# Designing a minibinder against the poly-beta-hydroxybutyrate-responsive repressor

The target is the poly-beta-hydroxybutyrate-responsive repressor from the Terrabacteria group.

Target sequence: MAEKDDKDKKAREEELREKAGKANARPKNWMVPFLLLCLREWNSYGYELMERMTAFGFGAMNPGTLYRVLRQMERDGMVSSRWETSGDGPARRVYSITDVGEAYLRFWADSLEQYRRMTDTFFRLYTGRSPEREEE

Starting binder: SSEEDKKIFAEIEALLEQVYNILMEEGGDIDKMITLLYKAIMKADKVKDPKLYRQIGSMLYQAMDAVVDSDRHSKEEIAKMINDAIAVAKQNQ

Predicted structure:
Amino acid sequence: MAEKDDKDKKAREEELREKAGKANARPKNWMVPFLLLCLREWNSYGYELMERMTAFGFGAMNPGTLYRVLRQMERDGMVSSRWETSGDGPARRVYSITDVGEAYLRFWADSLEQYRRMTDTFFRLYTGRSPEREEE
Amino acid sequence: SSEEDKKIFAEIEALLEQVYNILMEEGGDIDKMITLLYKAIMKADKVKDPKLYRQIGSMLYQAMDAVVDSDRHSKEEIAKMINDAIAVAKQNQ
């Protein structure tokens, strides 16, 4: 085998890897659904949401982005907020999910399920196997 | 207050001076103001004196709320909130 043929194959593979990396097939705008998931479980202060979002892999997100998104979610009716003045701590804003936010989360989950089925179909065809799992 | 609290208030003041300077700039970066206020809030969370903890924390959260919703507040209102918090920070260094 010629040394030039190996070098050309490697260069072609790198080009294809870059092209595939630019083809983003995953869902976008994960921030809103994950914020709603947090608030479905617990009413939260903004700083607690920042900590949880960082743990989910949103560590590149700055606080400006988080608070602007929360404000927009409130304007859209997906969350509500109030000043919490009880207890020993400072007065601070507590966020809660609304019925609108619950509905948005359900619609997002339905869309994500469709994406999961597409992914399962792709890998079934790509591998030539049936890696299907029972879902109850 | 403790020496640690005095250091915290000095750090809060420095952050708030930066927020004030951005507020007064033409076309000041609101996202940067929010980031600096968030940092001040994180430092205020470590204040040991309970009365000062509640006081400075409440002031910082109010300023944050006004900056995030700045289309409902005048520049002068926000500046007063920031300057009031700076005054408290200076008094406790």
């Amino acid at each position: 085998m010629a040394e030039k043929d190996d070098k050309d194959k490697k260069a072609r593979e790198e080009e294809l890897r870059e092209k595939a990396g630019k083809a983003n097939a995953r869902p976008k705008n994960w921030m809103v659904p994950f914020l709603l998931l947090c608030l479905r479980e617990w009413n939260s202060y903004g700083y607690e949401l920042m900590e949880r979002m960082t743990a989910f892999g949103f560590g590149a997100m700055n606080p400006g982005t988080l608070y602007r998104v929360l404000r927009q979610m409130e304007r859209d009716g997906m969350v509500s907020s109030r000043w919490e003045t009880s207890g020993d701590g400072p007065a601070r804003r507590v966020y809660s999910i609304t019925d609108v936010g619950e509905a948005y989360l359900r619609f997002w989950a339905d869309s994500l399920e469709q994406y999961r089925r597409m992914t399962d179909t792709f890998f079934r065809l790509y591998t030539g196997r049936s890696p299907e799992r029972e879902e109850e | 207050s403790s020496e640690e609290d005095k250091k915290i208030f000095a750090e809060i003041e420095a952050l708030l001076e930066q927020v004030y300077n951005i507020l007064m700039e033409e076309g000041g970066d609101i996202d940067k103001m929010i980031t600096l206020l968030y940092k001040a809030i994180m430092k205020a969370d470590k204040v040991k004196d309970p009365k000062l903890y509640r006081q400075i924390g409440s002031m910082l959260y109010q300023a944050m709320d006004a900056v995030v919703d700045s289309d409902r507040h005048s520049k002068e209102e926000i500046a007063k909130m920031i300057n009031d918090a700076i005054a408290v920070a200076k008094q406790n260094q």

All structures and binding effects here, however plausible, are computed predictions rather than measurements.

## The target's strands and the loop between them

In terms of predicted binding, the binder edit Tyr61→Glu is an improvement over the starting design. In the binder's third helix, tyrosine lies against target Trp83, Pro90 and Arg92. Glutamate gives up the proline but forms a salt bridge with Arg92, as does binder Asp45. Pairing this positive charge with acids plausibly explains the gain. This variant becomes the baseline, the design on which further edits are made.

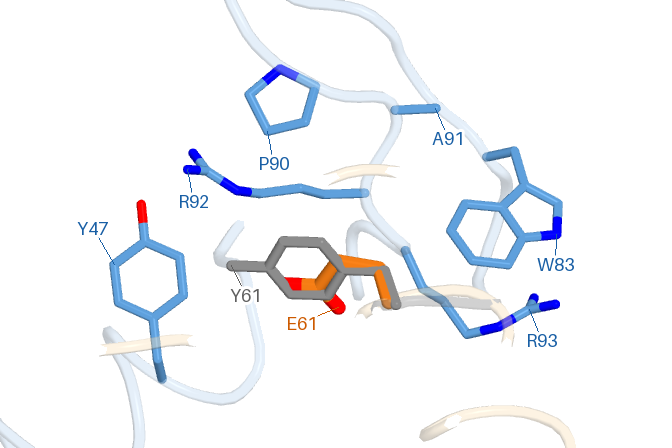
Tyr61→Glu near target Trp83, Pro90 and Arg92, with the old side chain gray, the new one orange and target residues blue. Only one of the repeated predictions is pictured each time, with dashes for its possible hydrogen bonds; only those that persist from model to model count as bonds in the text.

Predicted binding for the Arg54→Tyr variant is weaker than for the baseline. Contact from this third-helix position shifts along the target loop, from Asp88 and Gly89 to Gly89 and Pro90. A stiff ring may fit here less well than a flexible chain, and arginine stays.

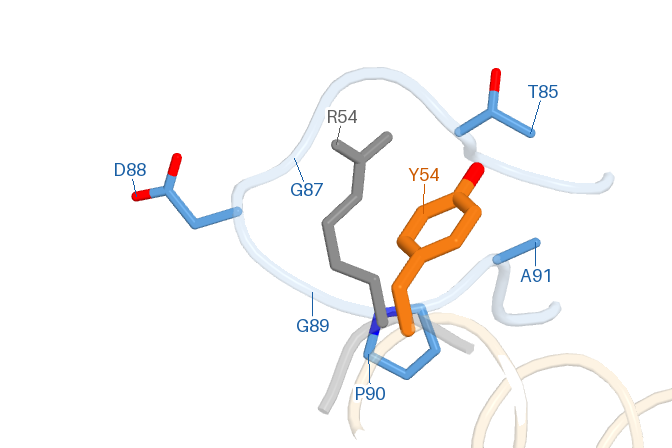
Arg54→Tyr beside target Asp88, Gly89 and Pro90.

If Ile30→Val, Glu61→His and Gln62→Arg are applied together, binding is expected to stay about flat. Binder position 30 still only grazes target Arg68, and position 62 still meets target Trp83. Histidine adds contact with target Tyr47, while both salt bridges to Arg92 disappear. New contacts may offset that loss, but the edits cannot be separated, and none is kept.

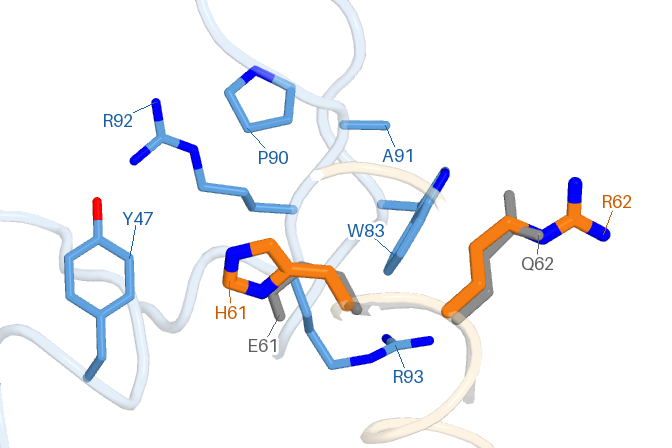
Glu61→His and Gln62→Arg near target Tyr47, Trp83 and Arg92.

## The target's helical face

The model suggests that Tyr38→Phe, Arg54→Leu and Arg72→Pro together hardly affect recognition of the target. In the binder's second helix, phenylalanine keeps tyrosine's contacts with target Tyr47, Met50 and Pro63, hinting that the hydroxyl is dispensable. Leucine touches the same loop residues that Tyr54 does, so that shift alone need not be harmful. Proline, in the loop after the binder's third helix, removes a positive charge near target Arg71 and Arg75. The baseline is unchanged.

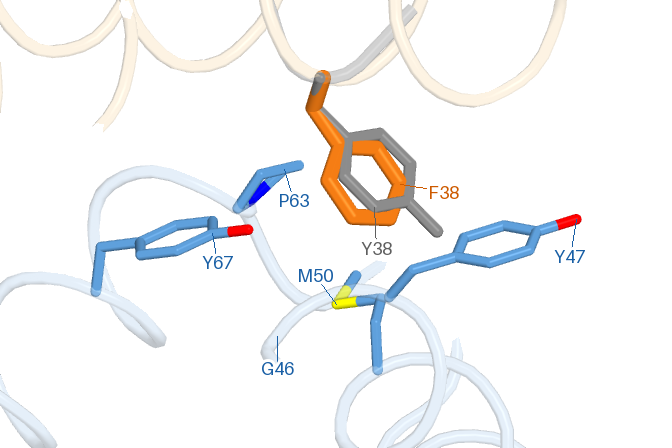
Tyr38→Phe among target Tyr47, Met50, Pro63 and Tyr67.

For computed binding, Asp71→Gln is neither a clear gain nor a clear loss. The aspartate, in that same binder loop, pairs with target Arg75, whereas glutamine finds no lasting partner. The salt bridge seems expendable, perhaps because binder Asp69 also pairs with Arg75. The edit is set aside.

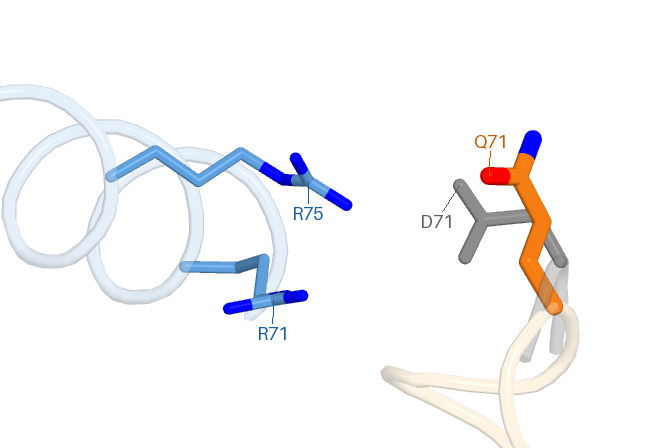
Asp71→Gln near target Arg71 and Arg75.

Modelled binding for the Met64→Gln variant is stronger than for the baseline. Both side chains reach from the binder's third helix to target Tyr67. Elsewhere, binder Thr35 gains a hydrogen bond to the backbone of target Gly64, and binder Tyr53 loses one to Arg92. The similarly sized but polar glutamine may let the helices settle differently, though its own contacts do not explain the gain. It joins the baseline.

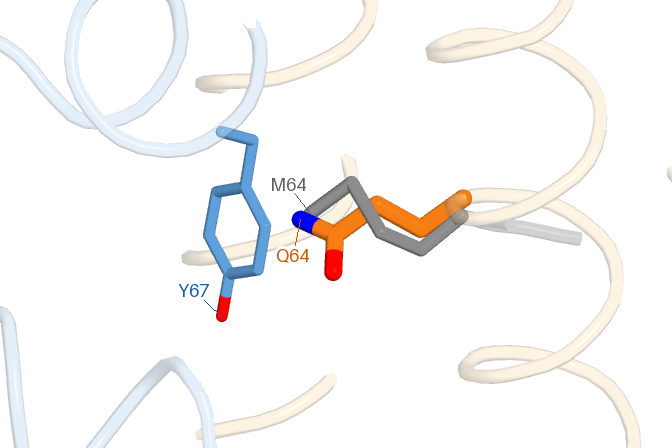
Met64→Gln beside target Tyr67.

With Ile34→Thr, Thr35→Met and Gln62→Ala, predicted binding goes down. In the binder's second helix, Thr34 takes over the hydrogen bond to target Gly64 from position 35, but lacks isoleucine's contact with target Tyr67. Met35 retains only target Pro63, and Ala62 scarcely reaches Trp83. Both salt bridges to target Arg75 also vanish. Poorer coverage of the two aromatic rings may contribute, but no single edit can be blamed, and all are dropped.

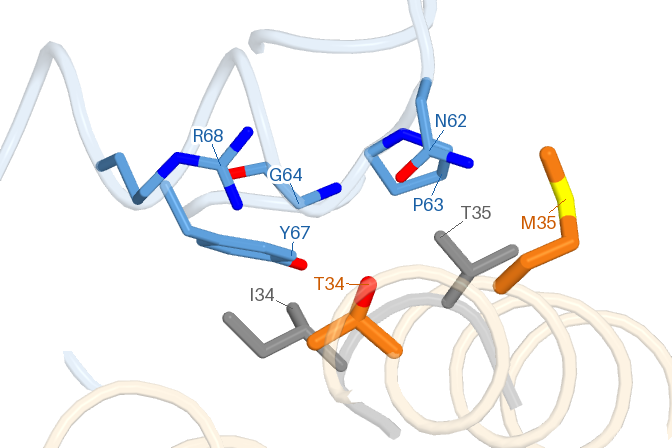
Ile34→Thr and Thr35→Met near target Pro63, Gly64 and Tyr67.

## Around the target's aromatic side chains

The model suggests that Glu61→Trp greatly hinders recognition of the target. Tryptophan keeps contact with target Trp83 and Arg92 and adds target Tyr45, Tyr47 and Pro90, but both salt bridges to Arg92 are lost. The histidine variant loses them too without a net penalty, so bulk probably matters as well as charge. Touching more residues does not guarantee a better fit, and glutamate remains.

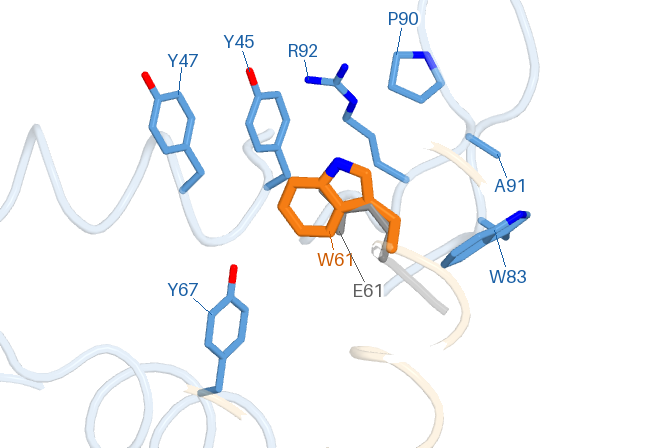
Glu61→Trp among target Tyr45, Tyr47, Trp83, Pro90 and Arg92.

In terms of predicted binding, Tyr38→Leu is a step backward from the baseline. Tyrosine here spans target Tyr47, Met50, Pro63 and Tyr67. Leucine reaches only Tyr47 and Pro63, and the hydrogen bond from binder Thr35 is lost. Taken with the phenylalanine variant, this suggests that the patch needs the breadth of a ring. Tyrosine is retained.

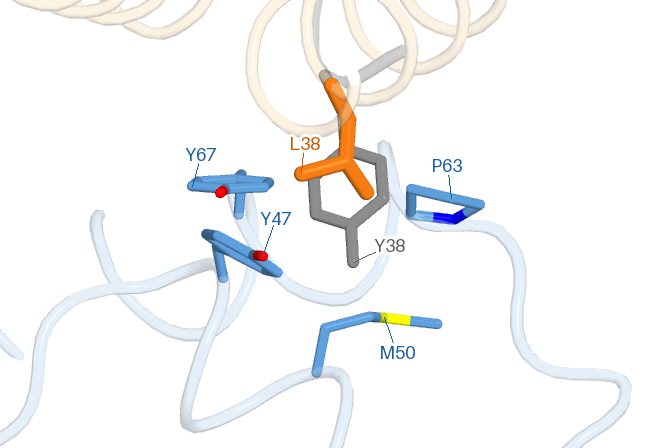
Tyr38→Leu facing target Tyr47, Met50, Pro63 and Tyr67.

Computed binding for the variant with Asp31→Ser, Ser58→Thr and Gln62→Tyr is stronger than for the baseline. In the second helix, serine replaces a salt bridge to target Arg68 with a hydrogen bond, and binder Ile34 now touches that arginine too. In the third, threonine keeps the hydrogen bond to the backbone of target Ala91 and also nestles against that residue. Tyr62 adds Ala91 to its contact with Trp83, and binder Glu61 reaches Ala91 as well. A closer fit there may help, but the credit belongs to the group, and all three edits enter the baseline.

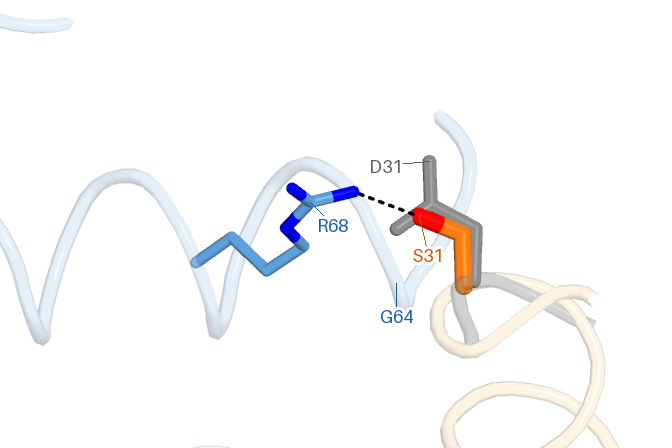
Asp31→Ser beside target Gly64 and Arg68.

## Target Arg92 and the neighboring loop

If Asp45→Glu is applied, binding is expected to stay roughly flat. The longer acid, in the binder's second helix, still pairs with target Arg92. Binder Glu61 loses its bridge to that arginine, while binder Tyr53 gains a hydrogen bond to it and binder Asp65 pairs with target Arg71. These exchanges seem to cancel, and the edit is not adopted.

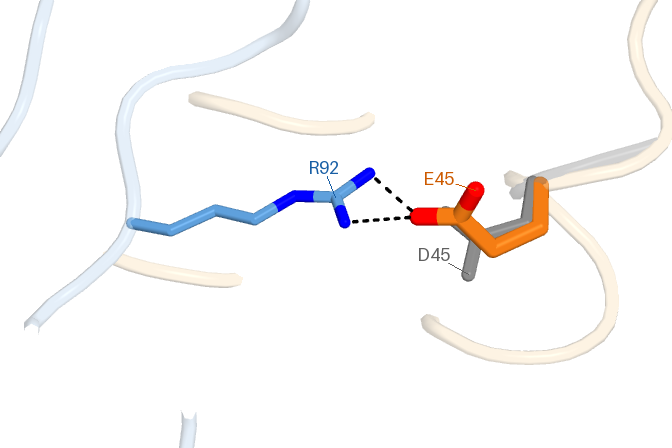
Asp45→Glu beside target Arg92.

The model suggests that Tyr53→Arg has little effect on recognition. Tyrosine in the binder's third helix rests against target Gly89 and Pro90, whereas arginine only brushes Pro90. This contact apparently contributes little, and the baseline stands.

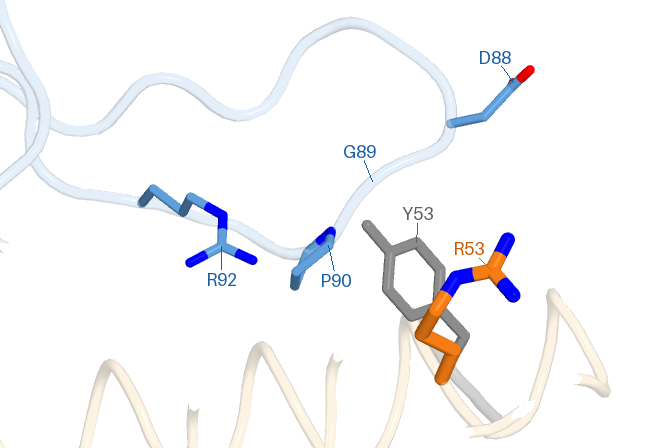
Tyr53→Arg near target Asp88, Gly89, Pro90 and Arg92.

## The binder loop facing target Arg71 and Arg75

For predicted binding, Asp71→Tyr is a large step backward. Aspartate bridges to target Arg75, but the tyrosine variant cannot be placed reliably on the target, so its contacts are unknown. Because glutamine is tolerated in an earlier baseline, the bulky ring is a likelier cause than the lost charge. The edit is discarded.

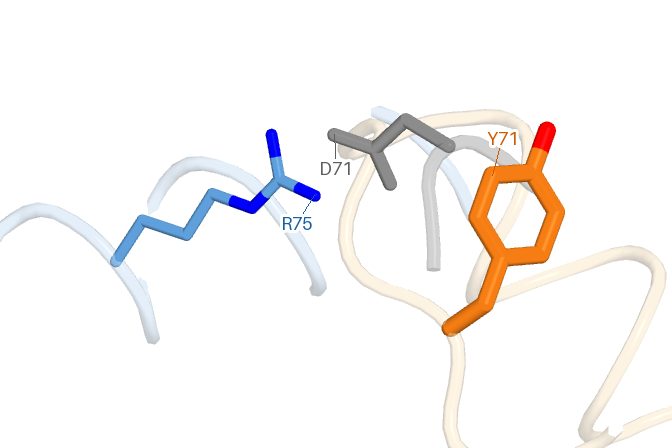
Asp71→Tyr near target Arg75, with the variant overlaid on the baseline's pose.

Modelled binding for the Asp69→Leu variant is far weaker than for the baseline. This loop aspartate forms salt bridges with both target Arg71 and Arg75. Leucine can form neither, and the model finds no dependable binding arrangement. An acid between the two arginines probably anchors this end of the interface, and it stays.

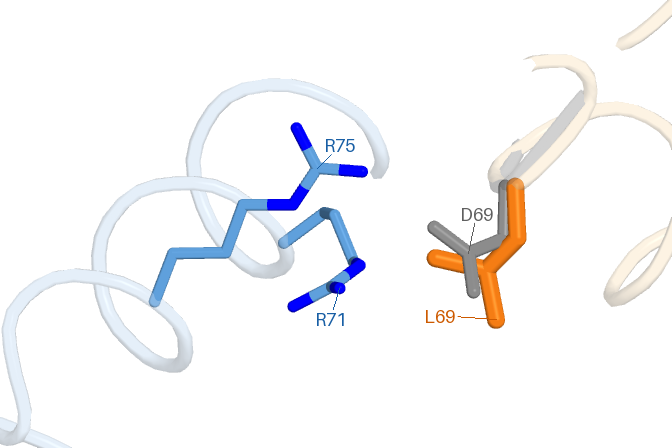
Asp69→Leu near target Arg71 and Arg75, with the variant overlaid on the baseline's pose.

With Arg72→Gly, predicted binding falls sharply. Removing a positive charge near target Arg71 and Arg75 might seem helpful, but glycine makes no persistent contact, and binder Asp69 loses its bridge to Arg75. The proline-containing variant also lacks the charge and holds level, so glycine's flexibility may be loosening the loop. Arginine is kept.

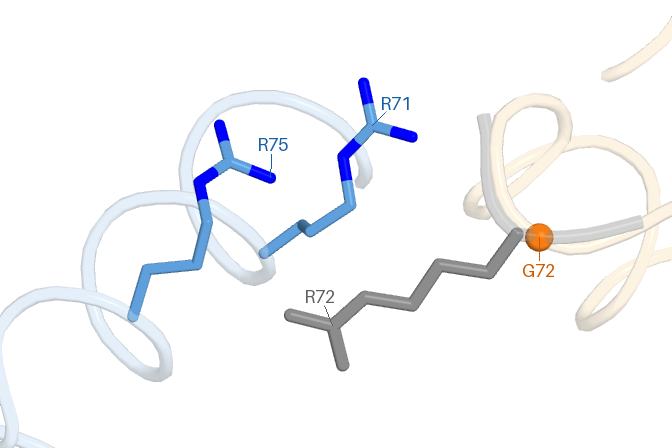
Arg72→Gly near target Arg71 and Arg75.

## Target Trp83 and the adjoining helical face

The model suggests that Tyr62→Met leaves recognition much the same. Methionine keeps the contact with target Trp83 and loses the one with Ala91. The tyrosine ring therefore seems inessential to the gain from the triple edit that introduces it. The baseline does not change.

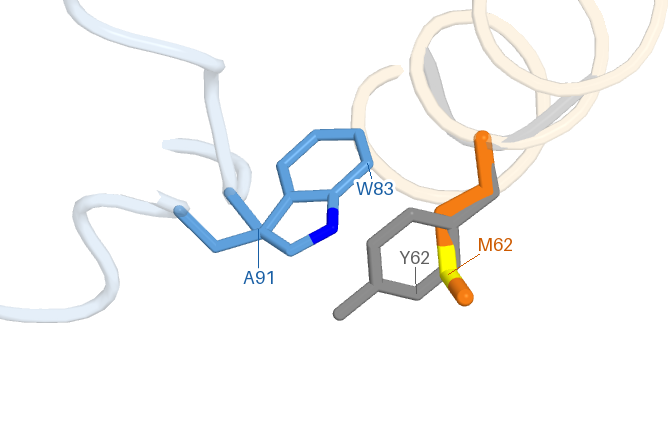
Tyr62→Met beside target Trp83 and Ala91.

In terms of predicted binding, combining Ile34→Pro, Asp65→Tyr and Val68→Ile is a major setback. In the baseline, binder Ile34 touches target Gly64, Tyr67 and Arg68. In the third helix, binder Asp65 meets Trp83 and pairs with Arg93, while binder Val68 lies against target Tyr67 and Arg71. The variant has no trustworthy docked position. Proline could disrupt the second helix and tyrosine removes an acid, but the causes cannot be separated, and none of the edits is kept.

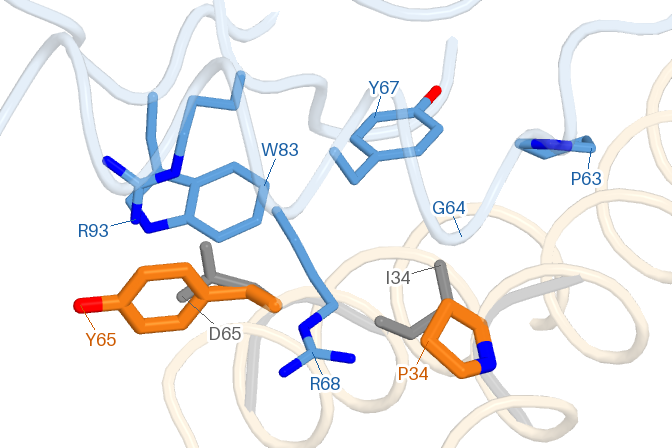
Asp65→Tyr and Ile34→Pro near target Gly64, Tyr67, Trp83 and Arg93, with the variant overlaid on the baseline's pose.

## What the target asks of a binder

The best design carries Asp31→Ser, Ser58→Thr, Tyr61→Glu, Gln62→Tyr and Met64→Gln. It is predicted to bind far better than the starting design, with a confidently modelled interface.

Final binder: SSEEDKKIFAEIEALLEQVYNILMEEGGDISKMITLLYKAIMKADKVKDPKLYRQIGTMLEYAQDAVVDSDRHSKEEIAKMINDAIAVAKQNQ

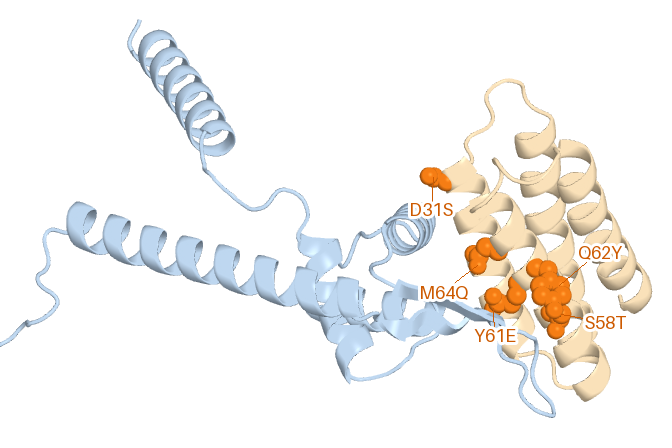
The final complex, with the target pale blue, the binder pale orange and side chains that differ from the start as orange spheres.

The predictions favor a binder that covers the target's nonpolar patch and offers acids to the surrounding arginines. Binder position 38 needs an aromatic ring against target Tyr47, Met50 and Pro63, while Ile34, Val68 and Gln64 cover target Tyr67, with glutamine preferred to methionine. The favored acids are Asp69 toward target Arg71 and Arg75, and Glu61 with either acid at 45 toward Arg92. Binder Asp65 pairs with Arg93, though it is never tested alone.

Binder Ser31 at target Arg68, Thr58 at Ala91 and Tyr62 at Trp83 are favored as a set, with methionine serving about as well at 62. Position 53 appears tolerant, and 71 accepts glutamine. The predictions argue against tryptophan at 61, tyrosine at 54 or 71, leucine at 38 or 69, and glycine at 72.